# Mutating a minibinder against a Verrucomicrobiota glycoside hydrolase

The starting design is a 65-residue minibinder that lays its first helix across loops and strands of a glycoside hydrolase from a Verrucomicrobiota bacterium. The target sequence may represent a single domain of the enzyme. All structures and binding effects described here are computed, not measured.

Target sequence: MKKNITRETNQQSAAGDQLLTSPVRFEFESATAKAVGVAGTFNEWDPSVAGMHPDGEGRWVRELILPPGTYEYRFVVDGEWADDPRAIESTENPFGGRNAVLKVAAPTCDR

Starting design: QSARRIIRGYLNQARAALPKGSRSDISREFIDNVIELTLERRDGRIIRLTALLANGERRTFELPQ

The predicted pose of the binder on its target:
């Protein structure tokens, strides 16, 4: 058993190539935004590489594979930073606003 | 997490804190030339950044409160 395999998420195949962590899914709801992105500690807070995709229901989504760890992020909505209104944990941003805190757990795979 | 990644992160965030007419002062080309960044903090907020460029020039940005 080489590649890590975790089951709880959807009982998919056991020996997958990286079943240790599911992609982190970011979501932002706005019916009026023309562009949304997510930026944070994982991408140098760079909004130019942070685009999210509209799903046709007024929701913007982006999936990222992130190693276990703690990350902070905000959304960029039509060129302006915005807090994540759904964040359960947040910290003050020294440039203003609040950073959402995202914790990606290490896998708990055991037999 | 090199110093360069940290500097770029601070400058990307500082750019958005500037008035819209001043954001071009922190262009991508500017960020790529910064070799050292000094931050002044007050009450948990960054109020001033001073960037040292590769050519020896220093630029200071005052952030709105």
């Amino acid at each position: 058993m080489k590649k890590n395999i975790t089951r709880e998420t959807n009982q998919q195949s056991a020996a997958g190539d990286q079943l240790l962590t599911s992609p982190v899914r970011f979501e932002f709801e706005s019916a009026t935004a023309k562009a949304v992105g997510v930026a944070g500690t994982f991408n140098e807070w760079d909004p130019s590489v942070a685009g999210m995709h509209p799903d046709g229901e007024g929701r913007w989504v982006r999936e990222l594979i992130l190693p276990p760890g703690t990350y902070e992020y905000r959304f960029v909505v039509d060129g302006e930073w915005a807090d994540d209104p759904r964040a359960i944990e947040s910290t003050e941003n020294p440039f203003g606003g609040r950073n959402a805190v995202l914790k990606v757990a290490a896998p708990t795979c055991d037999r | 997490q090199s110093a360069r990644r940290i500097i770029r992160g601070y400058l990307n965030q500082a750019r958005a804190a500037l008035p819209k007419g001043s954001r071009s002062d922190i262009s991508r080309e500017f960020i790529d030339n910064v070799i050292e960044l000094t931050l002044e903090r007050r009450d948990g907020r960054i109020i001033r950044l001073t960037a040292l460029l590769a050519n020896g020039e220093r630029r200071t940005f005052e952030l709105p409160q």

On helix 1, binder R5 and R8 form salt bridges with target E44, and binder N12 hydrogen-bonds to the backbone of that glutamate. Binder Q13 rests against target W45 and F95 and hydrogen-bonds to N93, while binder A16 meets target W81.

Binder Y10, A14, I46 and L63 also gather around target F95. Next to it, target P94 touches binder R45 and shares a backbone hydrogen bond with binder I46. Further salt bridges join binder K20 and R23 to target E80, and binder R28 to target D46.

Mutations are always in the binder. Each mutant is compared with the reference, the best design so far, which is initially the starting design.

## 1. S2F+K20R

The S2F+K20R mutant is more likely to bind, by the model, and becomes the reference. Loop position 2 has no lasting target contact as either serine or phenylalanine. In helix 2, arginine keeps the salt bridge that lysine makes with target E80. Its broader charged group may pair more readily with the carboxylate, but the mutations arrive together, so neither can be credited alone.

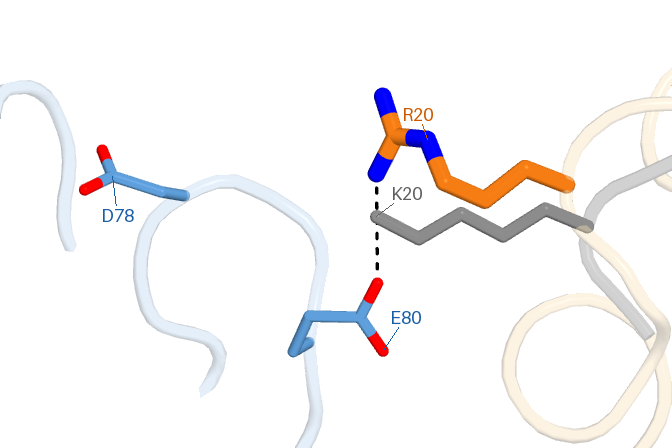
K20R is shown with the old side chain in gray, the new one in orange, and target D78 and E80 in blue. These views use one predicted model apiece and draw its polar contacts as dashes; the text counts only contacts that most of the models share.

## 2. A3P

A3P is predicted to be helpful and is carried forward. Position 3 lies in the loop before helix 1, where neither residue engages the target consistently, so contacts do not explain the gain. Proline may stiffen the entry into the helix.

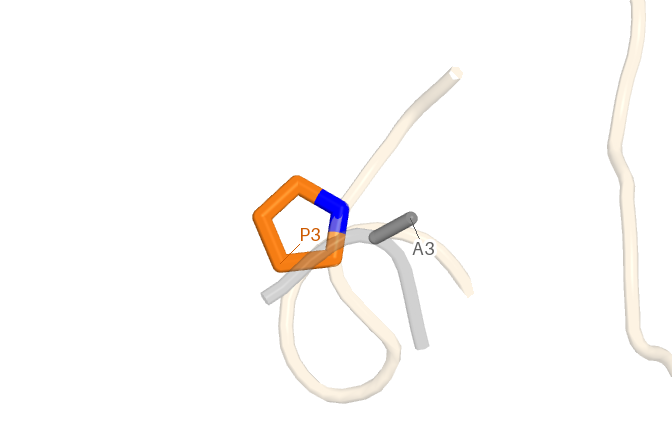
A3P is shown with no target residue close enough to draw.

## 3. A17L

With A17L the modelled interface improves, and the mutation joins the reference. Alanine at this helix 1 position makes no sustained contact, whereas leucine reaches target W81 and F95. Binder Q13 also comes to lie against W81 and gains a backbone hydrogen bond with it, while binder A14 loosens its contact with F95. The branched hydrophobic side chain probably fills space beside the aromatic rings that a methyl group leaves empty.

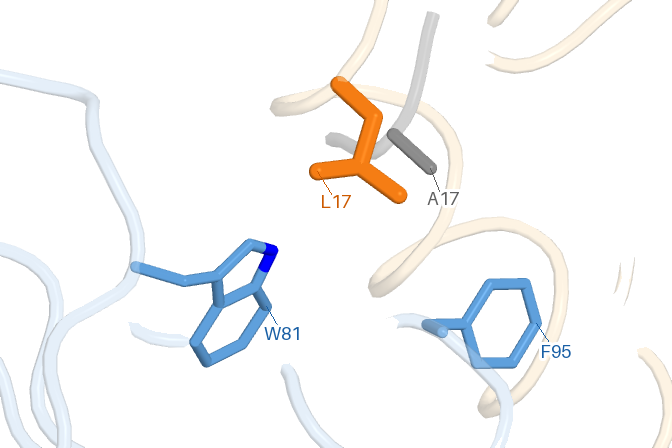
A17L is shown with target W81 and F95.

## 4. A14P

A14P is predicted to be very harmful and is dropped. Alanine only grazes target F95, yet the proline mutant cannot be placed reliably on the target. Proline lacks the amide hydrogen needed inside a helix, so it probably distorts helix 1 between binder Q13 and L17. Position 3, in a loop, makes no such demand.

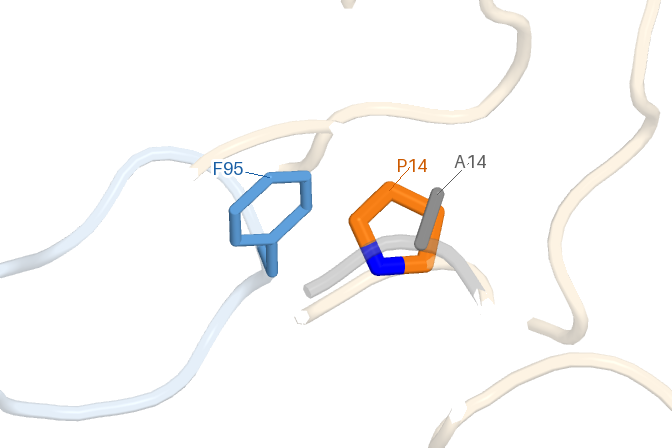
A14P is shown with target F95.

## 5. R23K

The modelled interface deteriorates sharply with R23K, so arginine stays. From helix 2, binder R23 forms a salt bridge with target E80 and a hydrogen bond to the backbone of G79. Lysine merely brushes G79. Binder R20 also loses its links to target E80 and the D78 backbone, although binder R5 gains a hydrogen bond to the backbone of target T41. Positive charge alone seems insufficient here: arginine's reach and spread of hydrogen-bond donors probably matter too.

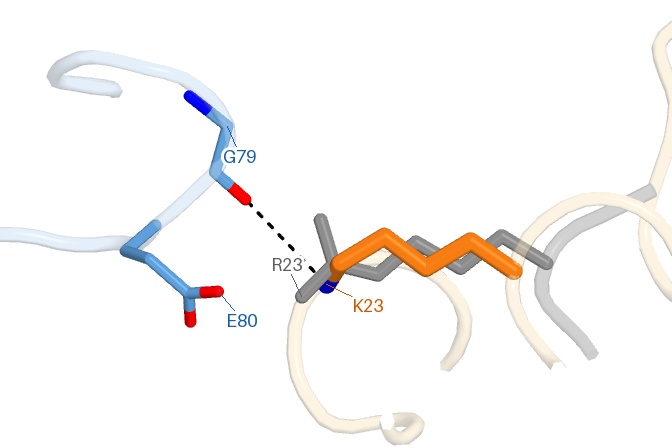
R23K is shown with target G79 and E80.

## 6. Q13W

By the model, Q13W is far less likely to bind, and it is not kept. Glutamine in helix 1 nestles among target W45, W81 and F95, hydrogen-bonding with W81 and N93. With tryptophan, no dependable bound arrangement emerges. Aromatic neighbours might seem to invite another ring, but the indole is probably too bulky and cannot reproduce the amide's hydrogen bonding.

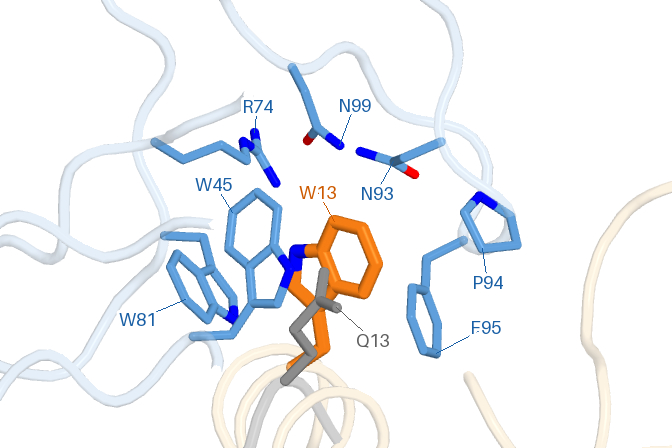
Q13W is shown with target W45, R74, W81, N93, P94, F95 and N99.

## 7. L49Y

L49Y is predicted to be strongly harmful, leaving the reference unchanged. Leucine on strand 2 lies at the edge of target F95, and the tyrosine mutant has no well-defined position on the target. Losing so faint a contact hardly explains the result. The larger, more polar ring may instead disturb the binder's own core.

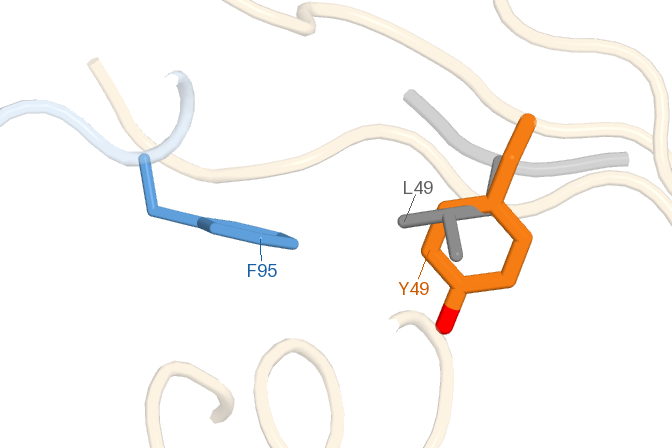
L49Y is shown with target F95.

## 8. N12M

N12M makes the design much less likely to bind, by the model, and is discarded. Methionine on helix 1 still lies against target W45 and D46, but it loses asparagine's hydrogen bond to the E44 backbone. Binder R5 gains a salt bridge with target E44 and a hydrogen bond to the T41 backbone, without rescuing the mutant. This suggests that position 12 needs a well-placed donor as well as a close fit.

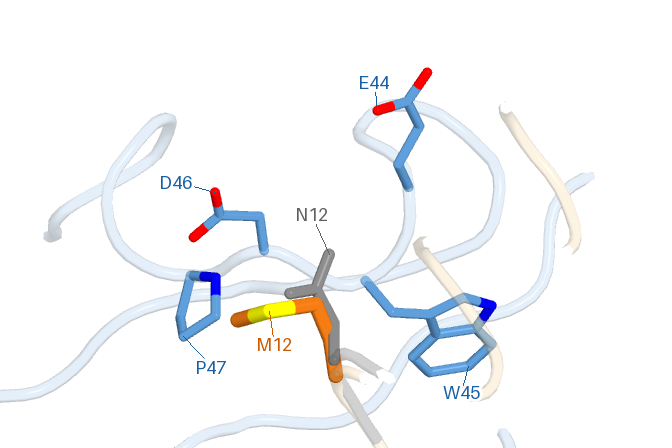
N12M is shown with target E44, W45, D46 and P47.

## 9. A16L

The modelled interface improves with A16L, and this mutant becomes the reference. Alanine on helix 1 reaches only target W81, while leucine also covers P47 and V76. Beside it, binder R15 gains a salt bridge with target D46. Fuller burial of this hydrophobic patch is a likely reason for the gain, perhaps helped by the new charge pair.

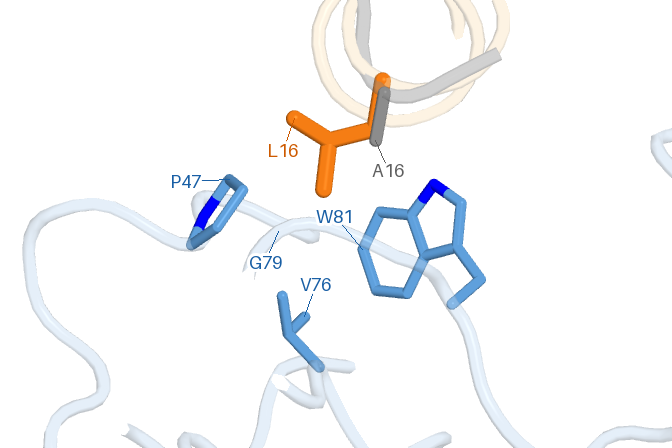
A16L is shown with target P47, V76, G79 and W81.

## 10. L16G

L16G is predicted to be harmful, so leucine is retained. Its close fit against target P47, V76 and W81 gives way to glancing contact with G79, E80 and W81. Glycine has no side chain to cover the patch and may also loosen the helix. Leucine thus outperforms both smaller residues, consistent with a need for hydrophobic bulk.

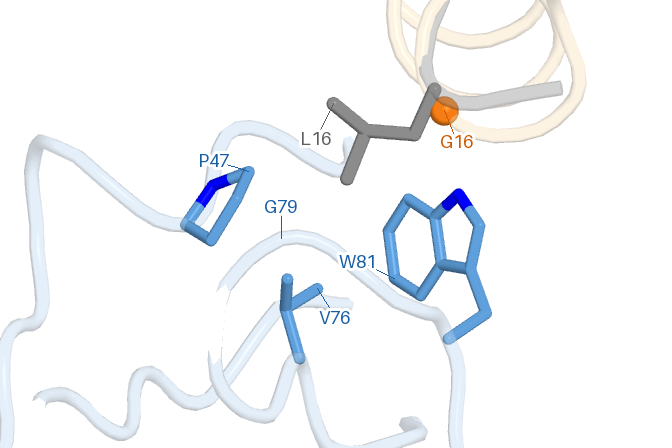
L16G is shown with target P47, V76, G79 and W81.

## 11. R45E

R45E is predicted to be harmless, but brings no gain and is not adopted. Arginine on strand 2 leans on target F95 and G96, whereas glutamate only skims P94 and G96. Tolerance of a charge reversal suggests that this side chain contributes little, and it has no salt bridge with the target to lose.

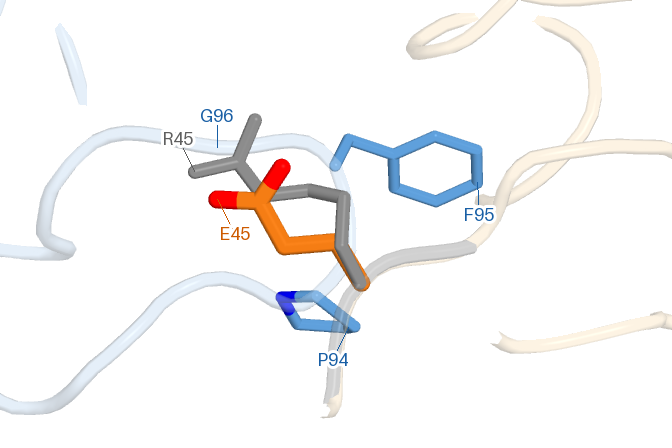
R45E is shown with target P94, F95 and G96.

## 12. R5F+I46N

The R5F+I46N mutant is far less likely to bind, by the model, and both mutations are dropped. In the reference, binder R5 pairs with target E44 and hydrogen-bonds to the T41 backbone. Binder I46, on strand 2, covers target P94 and F95 and bonds backbone to backbone with P94.

The mutant's placement is too uncertain to assign contacts. Phenylalanine removes a charge facing an acidic residue, and asparagine brings a polar group to a hydrophobic surface. Either or both could be responsible.

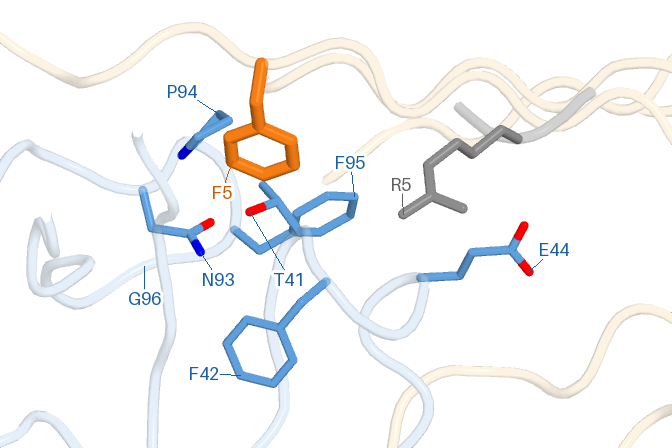
R5F is shown with the mutant laid onto the earlier design's pose, alongside target T41, F42, E44, N93, P94, F95 and G96.

## 13. R41M

The modelled interface holds level with R41M, and the reference stands. Arginine and methionine at this strand 1 position both make only marginal contact with target P94, so there appears to be little to gain or lose.

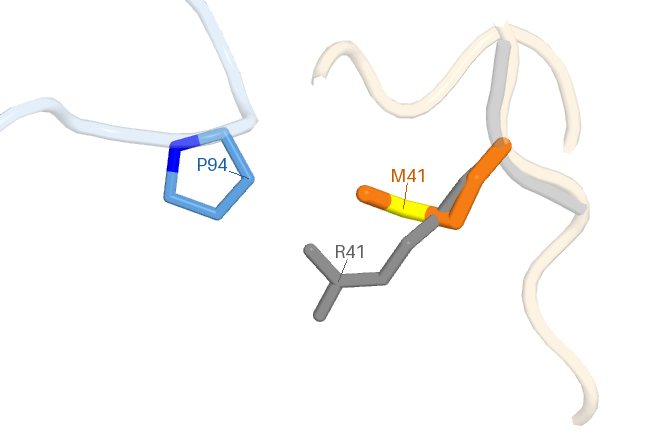
R41M is shown with target P94.

## 14. Y10F

Y10F is about as likely to bind as the reference, by the model, and is not carried forward. Either ring on helix 1 sits against target F95, suggesting that the hydroxyl is dispensable. Binder Q13 loses its hydrogen bond to target N93 at no evident cost, so that bond alone is unlikely to explain the preference for glutamine.

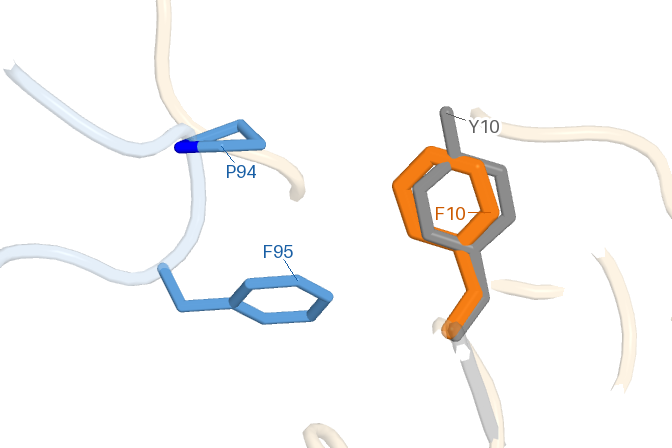
Y10F is shown with target P94 and F95.

## 15. D25E

D25E is predicted to be harmless, with no advantage that would change the reference. Neither acid at this helix 2 position has a persistent partner on the target. The mutation preserves the charge and adds only a methylene group, which fits the neutral result.

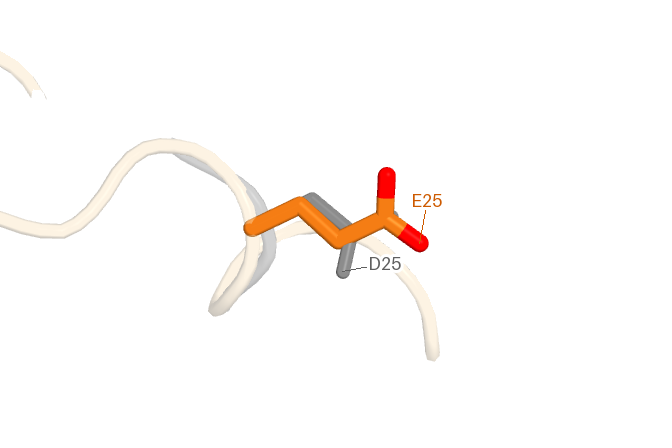
D25E is shown with no target residue near enough to draw.

## 16. Y10M

With Y10M the modelled interface neither improves nor deteriorates appreciably, and tyrosine stays. Methionine takes over the contact with target F95. Together with Y10F, this suggests that position 10 supplies hydrophobic surface that need not be aromatic.

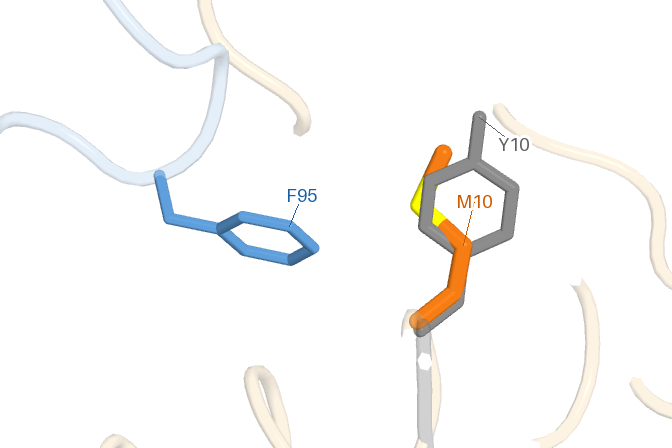
Y10M is shown with target F95.

## 17. R41V

By the model, R41V leaves the likelihood of binding about the same, and it is not adopted. Valine gives up arginine's faint contact with target P94, and the salt bridge between binder R15 and target D46 also disappears. Neither seems essential, which points to the leucine's own contacts as the main benefit of A16L.

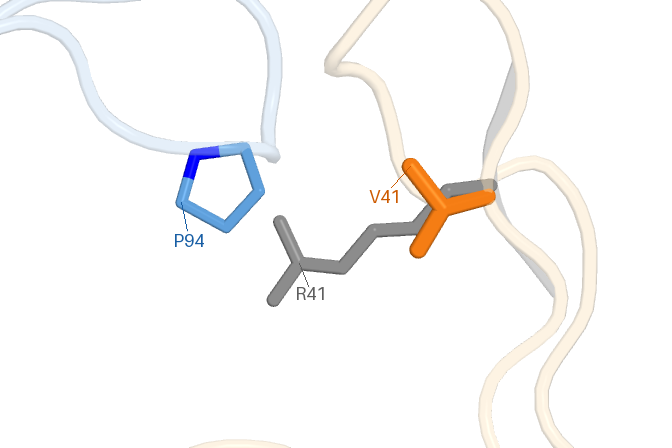
R41V is shown with target P94.

## 18. R5Q+Q13D

R5Q+Q13D is predicted to be severely harmful and is discarded. In the reference, binder R5 holds target T41 and E44, while binder Q13 engages target W45, W81, N93 and F95. The mutant yields no trustworthy binding geometry. Glutamine at position 5 cannot form a salt bridge, and aspartate at position 13 would bury a negative charge among aromatic rings. Both explanations are plausible, but neither mutation is tested alone.

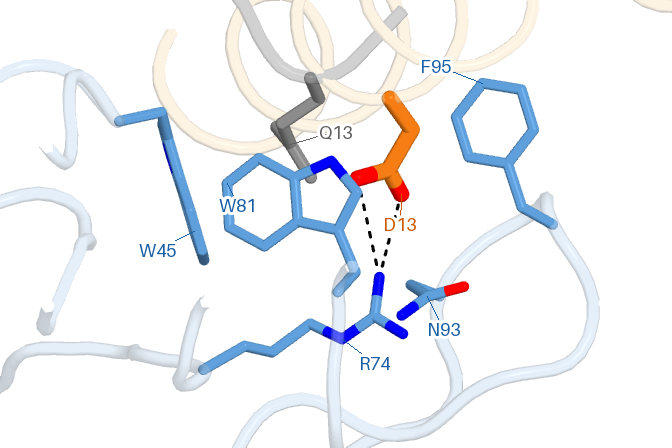
Q13D is shown with target W45, R74, W81, N93 and F95.

## The final design

The best design overall carries S2F+A3P+A16L+L17's parent mutation A17L+K20R and is far more likely to bind than the starting design, by the model. Its interface is predicted with confidence, although binder F2, P3 and R20 are not among its steady target contacts.

Final sequence: QFPRRIIRGYLNQARLLLPRGSRSDISREFIDNVIELTLERRDGRIIRLTALLANGERRTFELPQ

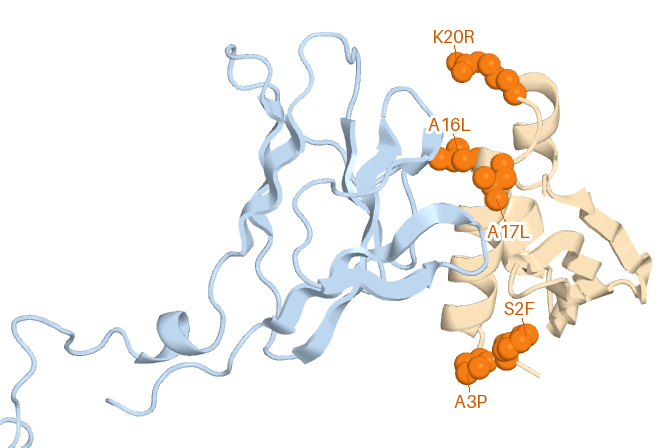
The final complex is shown with the target in pale blue, the binder in pale orange, and side chains that differ from the start as orange spheres.

## What this target wants from a binder

The predictions favor an unbroken helix 1 that covers the target's hydrophobic surface. Leucine suits binder position 16, against target P47, V76 and W81, and position 17, against W81 and F95. Binder Y10, I46, L49 and L63 complete the surroundings of F95, with phenylalanine or methionine also acceptable at position 10.

They also favor specific polar partners: the amides of binder N12 and Q13, and arginine at position 23 for target G79 and E80. Binder R5, R8 and R28 complement the acidic target loop bearing E44 and D46, though their individual contributions are untested. Binder positions 25, 41 and 45 tolerate the substitutions tried.

The predictions argue against proline at position 14, glycine at 16, methionine at 12, lysine at 23, and bulky aromatic residues at 13 or 49. They also disfavor removing the charge at position 5 while introducing aspartate at 13 or asparagine at 46.